# Nanobody design against an HTH cro/C1-type domain-containing protein

The starting design is a 116-residue nanobody (VHH) that sets all three CDR loops against a mostly helical patch of its target, an HTH cro/C1-type domain-containing protein. All structures and binding outcomes here are computed, not measured.

Target sequence: MINSNLAVLLAERKLKVADLVRSTGINKSTLHKLYNDESVRIDFDTIDKICIALDVEIGDLLIFNNTNKYKETKE

Starting design: QLQLVESGGGLVQAGGSMRLSCAASGTIILSLLGWHRQAPGKQRELVAKIRNRRTSYDDSVKGRFTISRDNTKNTVYLQMNSLKVEDTAVYYCAAGDIITDEFDYWGQGTQVTVSS

Predicted structure:
Amino acid sequence: MINSNLAVLLAERKLKVADLVRSTGINKSTLHKLYNDESVRIDFDTIDKICIALDVEIGDLLIFNNTNKYKETKE
Amino acid sequence: QLQLVESGGGLVQAGGSMRLSCAASGTIILSLLGWHRQAPGKQRELVAKIRNRRTSYDDSVKGRFTISRDNTKNTVYLQMNSLKVEDTAVYYCAAGDIITDEFDYWGQGTQVTVSS
Repeated sequence: MINSNLAVLLAERKLKVADLVRSTGINKSTLHKLYNDESVRIDFDTIDKICIALDVEIGDLLIFNNTNKYKETKE
Repeated sequence: QLQLVESGGGLVQAGGSMRLSCAASGTIILSLLGWHRQAPGKQRELVAKIRNRRTSYDDSVKGRFTISRDNTKNTVYLQMNSLKVEDTAVYYCAAGDIITDEFDYWGQGTQVTVSS
């Protein structure tokens, strides 16, 4: 599962979604969905602008959480 | 429309220090901020730039000048140490877009004169 870390990144910087809307021009509803971890898709342009504005990498913004519980056998 | 007003300029002896301040009429949160200077008969040149936590400086001032900001006061600073006669110029505060890396708003400038 891919989760958004936007809420944490903004909190660490004492920023609000409104600050990011103003600085990036990204649609308010898009940023609020991402903030609430409700997004199911995201444009590369949106990722690029957020990473530039917050000075972070994509892996800081979008987190892959492997929820599969199968075991792999290693030799 | 963001307005920028510089202060803190004046006359100083070579080797001395001076701090410039720039008051913004609105928020500077997530803005591109910088200081430029223009010596007589020369083109305006970038002196220092800050975006987020990253700073960059012209080679001629590196190690002597420090750009900083206070977001709660909407103010940008330029601390100038070990001043040289060649630092004599009008200094301009600038603000712009951190996405495009372009300065859109400019102050009126403050004169800095370094005497030998």

Numbering is sequential along each chain, not by an antibody scheme. In CDR1, T27 touches target R22, I29 touches target D19, and L30 lies against target L15, D19, L20 and S23. In CDR2, N52 hydrogen-bonds to the backbone of target A53, and R54 forms a salt bridge with target D55. In CDR3, I98 meets target A53, while I99 rests on target T24, K49 and I52.

## Variant 1

The mutations are T to Y at position 27, L to Y at position 30 and R to H at position 54. The old residues touch target R22, the patch around L15, and D55, respectively. Together they are predicted to diminish binding relative to the starting design. The variant cannot be placed reliably; crowding at position 30 or a lost salt bridge could contribute.

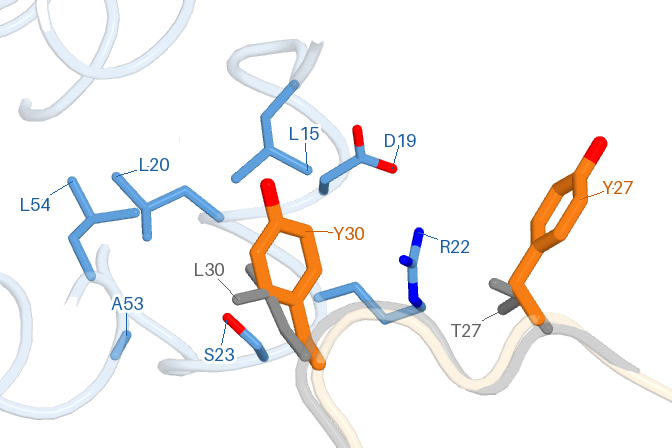
L to Y at position 30 and T to Y at position 27, laid onto the earlier pose near target L15, D19, R22 and S23, with old side chains gray, new ones orange and target residues blue. Here and below, any dashes link polar atoms that lie close in one sampled model; the description keeps to bonds found in a majority of the models.

## Variant 2

I to V at position 98 shortens the side chain touching target A53. Predicted binding diminishes. No dependable pose emerges, but valine may be too short to maintain this hydrophobic contact.

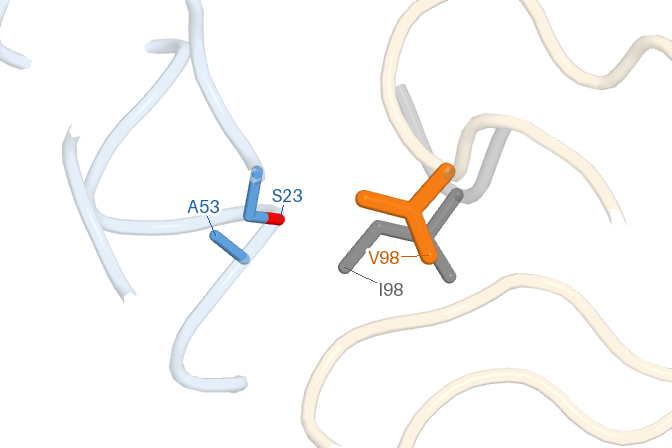
I to V at position 98, with target S23 and A53.

## Variant 3

L to V at position 30 alters the residue lying against target L15, D19, L20 and S23. This is predicted to diminish binding. The placement is uncertain, though the shorter, beta-branched valine probably cannot span the patch as leucine does.

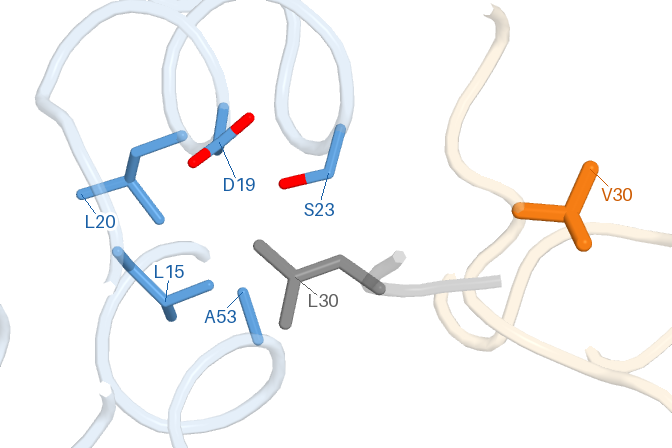
L to V at position 30, laid onto the earlier pose beside target L15, D19, L20 and S23.

## Variant 4

This variant combines L to I at position 30, N to E at position 52 and R to K at position 54. Binder L30 covers the patch around target L15, N52 bonds to the backbone of target A53, and R54 pairs with target D55. Binding is predicted to diminish. There is no reliable pose to inspect, but repulsion between the new glutamate and target D55 is one plausible cause.

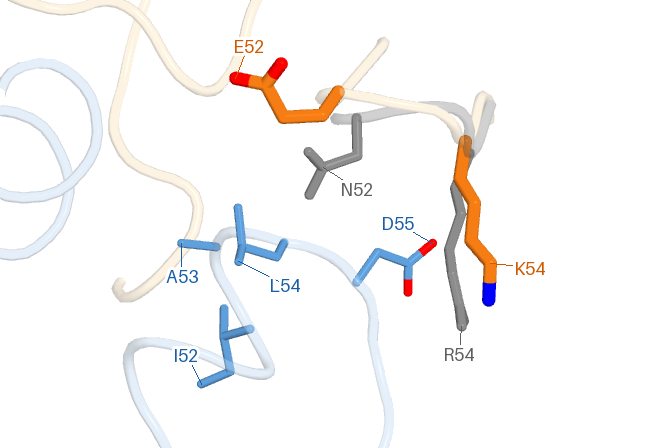
N to E at position 52 and R to K at position 54, laid onto the earlier pose near target A53 and D55.

## Variant 5

The mutations are R to F at position 51, N to H at position 52 and I to F at position 99. Binder R51 only grazes target I52, N52 contacts target A53 and D55, and I99 rests on target T24, K49 and I52. The combination is predicted to boost binding and becomes the best design so far.

F51 lies against target I52 and A53. H52 keeps the backbone hydrogen bond and adds target L54, while F99 extends to target S23 and A53. Elsewhere, binder I29 gains target R13 and I98 gains target I52, whereas L30 leaves target L20 and R54 no longer rests on target D55. The rings probably cover this largely nonpolar surface more fully, though this variant does not separate their contributions.

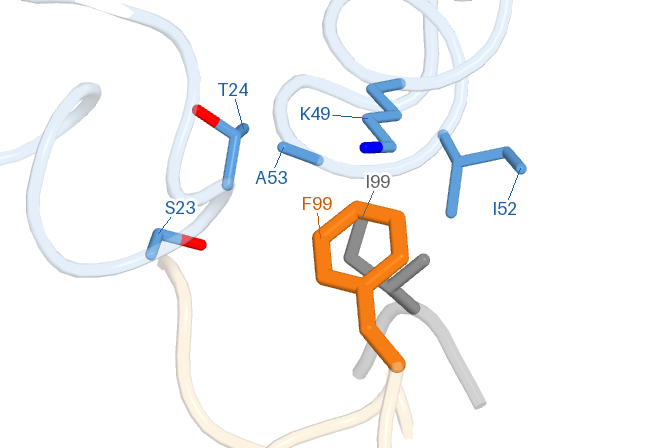
I to F at position 99, with target S23, T24, K49, I52 and A53.

## Variant 6

I to V at position 29, R to K at position 53 and F to L at position 99 come together. Binder I29 touches target R13, R53 forms a salt bridge with target D55, and F99 spans the target helices carrying T24 and I52. Predicted binding diminishes sharply. The pose is unresolved, but each replacement is smaller, so lost reach may matter even when chemical character is kept.

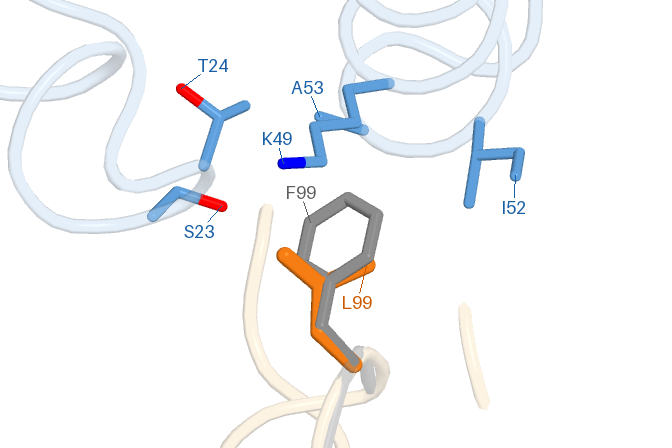
F to L at position 99, laid onto the earlier pose among target S23, T24, K49, I52 and A53.

## Variant 7

I to L at position 29 accompanies F to W at position 99. Binder I29 touches target R13, and F99 covers target S23, T24, K49, I52 and A53. The pair is predicted to diminish binding. L29 adds target L15 and W99 hydrogen-bonds to the backbone of target S23, but W99 loses target A53 and binder I98 loses target I52. The bulkier ring may disturb CDR3 packing by more than its hydrogen bond repays.

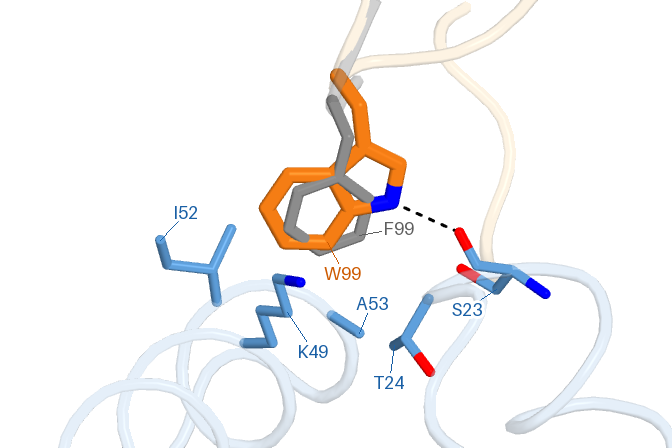
F to W at position 99, with target S23, T24, K49, I52 and A53.

## Variant 8

D to N at position 97 changes a residue in only marginal contact with target S23. The mutation is predicted to boost binding greatly and is carried forward. N97 hydrogen-bonds to the backbone of target S23. The likely reason is that an amide can donate a hydrogen bond to a backbone carbonyl, which the similarly sized, negatively charged aspartate cannot.

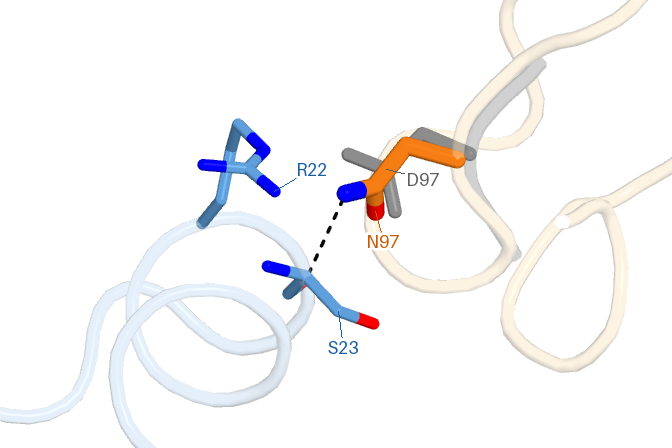
D to N at position 97, with target R22 and S23.

## Variant 9

I to M at position 98 replaces a side chain resting on target I52. Against the best design so far, predicted binding diminishes. M98 hardly reaches that residue, suggesting that flexible methionine holds the contact less well than branched isoleucine.

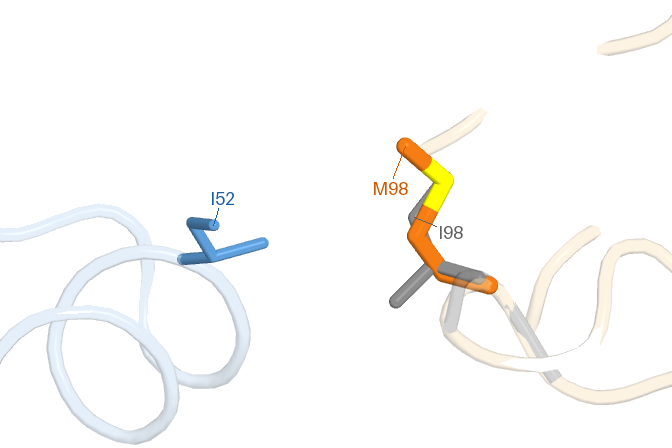
I to M at position 98, with target I52.

## Variant 10

H to V at position 52 changes the residue that bonds to the backbone of target A53 and touches target L54 and D55. It is predicted to diminish binding substantially. No trustworthy pose results, but valine lacks a side-chain hydrogen-bond donor, which both asparagine and histidine offer.

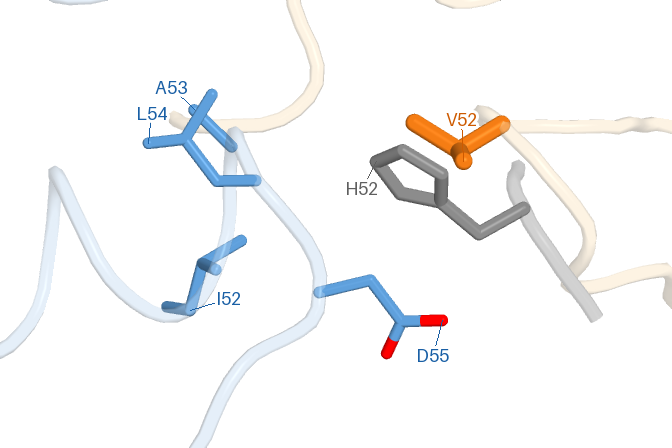
H to V at position 52, with target I52, A53, L54 and D55.

## Variant 11

F to L at position 51 replaces the ring lying on target I52 and A53. Predicted binding diminishes greatly. L51 makes no lasting target contact, although binder H52 gains a hydrogen bond to the backbone of target I52. Hydrophobicity alone seems insufficient without the ring's reach and flat face.

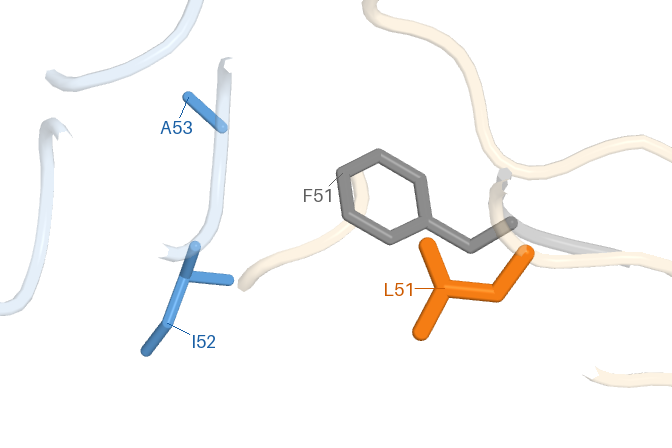
F to L at position 51, with target I52 and A53.

## Variant 12

F to R at position 51 returns the starting residue in place of the ring on target I52 and A53. This is predicted to diminish binding strongly. Like leucine, arginine fails to stay in contact, and the same extra bond from binder H52 does not compensate. Both results point to F51 itself as an important contributor.

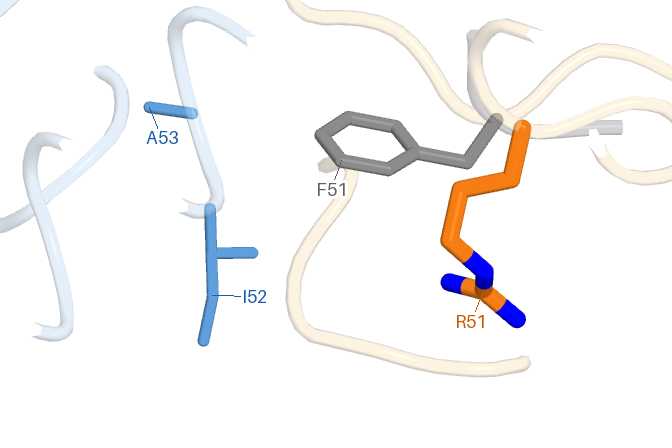
F to R at position 51, with target I52 and A53.

## Variant 13

L to H at position 30 changes the residue now touching target L15, D19, L20, S23 and A53. Binding is predicted to diminish steeply. The pose is uncertain, but a polar, rigid ring probably suits this partly hydrophobic patch poorly.

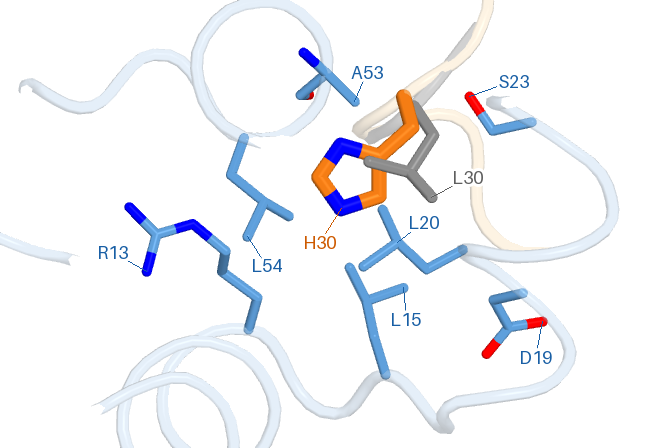
L to H at position 30, laid onto the earlier pose near target L15, D19, L20, S23 and A53.

## Variant 14

N to D at position 97 is paired with F to T at position 99. Binder N97 bonds to the backbone of target S23, and F99 bridges the two target helices. These mutations are predicted to diminish binding greatly. No reliable placement emerges. The first undoes the favorable change of variant 8, and the small threonine probably gives up packing as well.

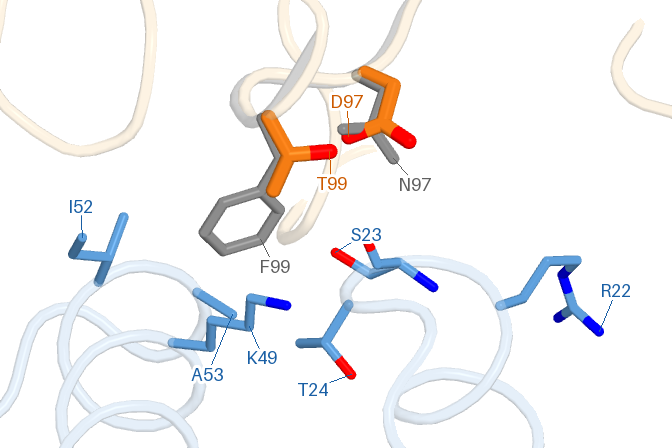
F to T at position 99 and N to D at position 97, laid onto the earlier pose near target S23, T24, K49 and I52.

## Variant 15

The mutations are T to Y at position 27 and I to Y at position 29. Binder T27 just brushes target L15, while I29 touches target R13 and L15. The pair is predicted to boost binding, and both are kept.

Y27 lies along target R13, K14 and L15 and hydrogen-bonds to the R13 backbone. Y29 retains the earlier contacts and adds hydrogen bonds to target R13 and the backbone of target L54. Tyrosine probably suits this edge by combining a broad ring with a hydroxyl, though neither mutation is tested alone. Y27 also appears in variant 1, so that outcome may reflect its companion mutations or the earlier background.

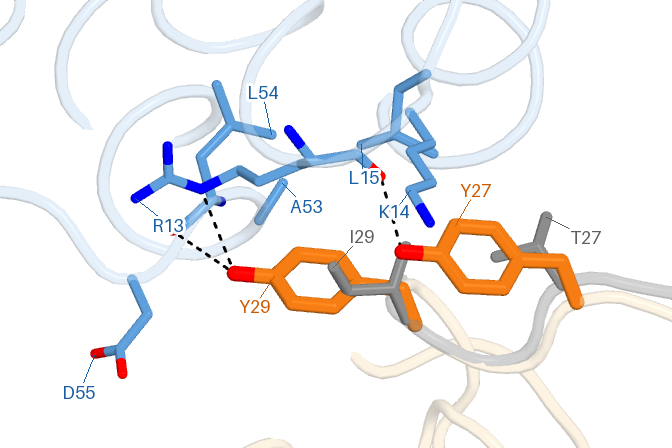
I to Y at position 29 and T to Y at position 27, with target R13, K14, L15 and L54.

## Variant 16

This variant carries Y to F at position 27, Y to H at position 29 and L to F at position 30. The tyrosines bond to target R13, Y29 also bonds to target L54, and L30 touches target L15, D19, S23 and A53. Predicted binding diminishes sharply. Without a dependable pose, the loss of the hydroxyls cannot be distinguished from possible crowding at position 30.

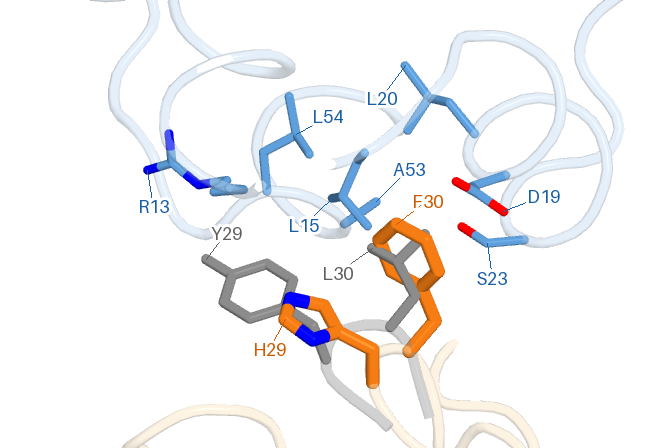
L to F at position 30 and Y to H at position 29, with target R13, L15, D19, S23 and L54.

## The final design

The best design overall is variant 15, which carries Y27, Y29, F51, H52, N97 and F99. Together these mutations are predicted to boost binding greatly over the start, and the interface is modelled with confidence.

Final sequence: QLQLVESGGGLVQAGGSMRLSCAASGYIYLSLLGWHRQAPGKQRELVAKIFHRRTSYDDSVKGRFTISRDNTKNTVYLQMNSLKVEDTAVYYCAAGNIFTDEFDYWGQGTQVTVSS

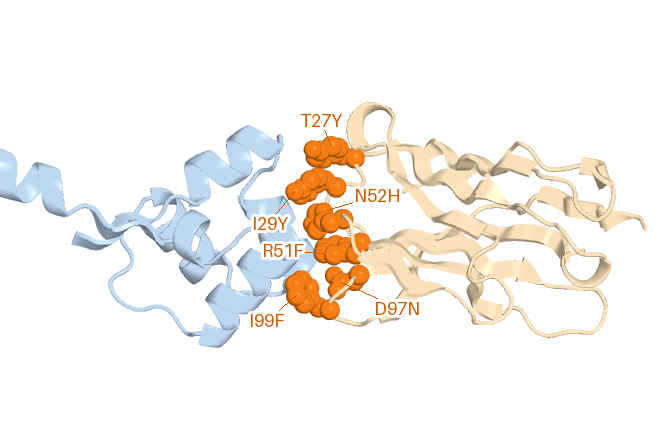
The whole final complex, with the target pale blue, the binder pale orange and side chains that differ from the start as orange spheres.

## What this target wants from a binder

The predictions favor a hydrophobic center over target I52 and A53: phenylalanine at binder positions 51 and 99, isoleucine at 98, and leucine at 30 reaching across to target L15. Around it, they favor hydrogen bonds to the target backbone, from binder N97 to S23, H52 to A53, Y27 to R13 and Y29 to L54. Binder R53 supplies a positive charge opposite target D55.

Single mutations argue against valine or histidine at binder position 30, leucine or arginine at 51, valine at 52, aspartate at 97, and valine or methionine at 98. Glutamate at 52 and smaller or larger replacements for F99 also look unfavorable, though they appear only alongside other mutations. Similar chemistry is often not enough here: predicted binding appears to depend on side-chain shape and well-placed hydrogen-bond donors.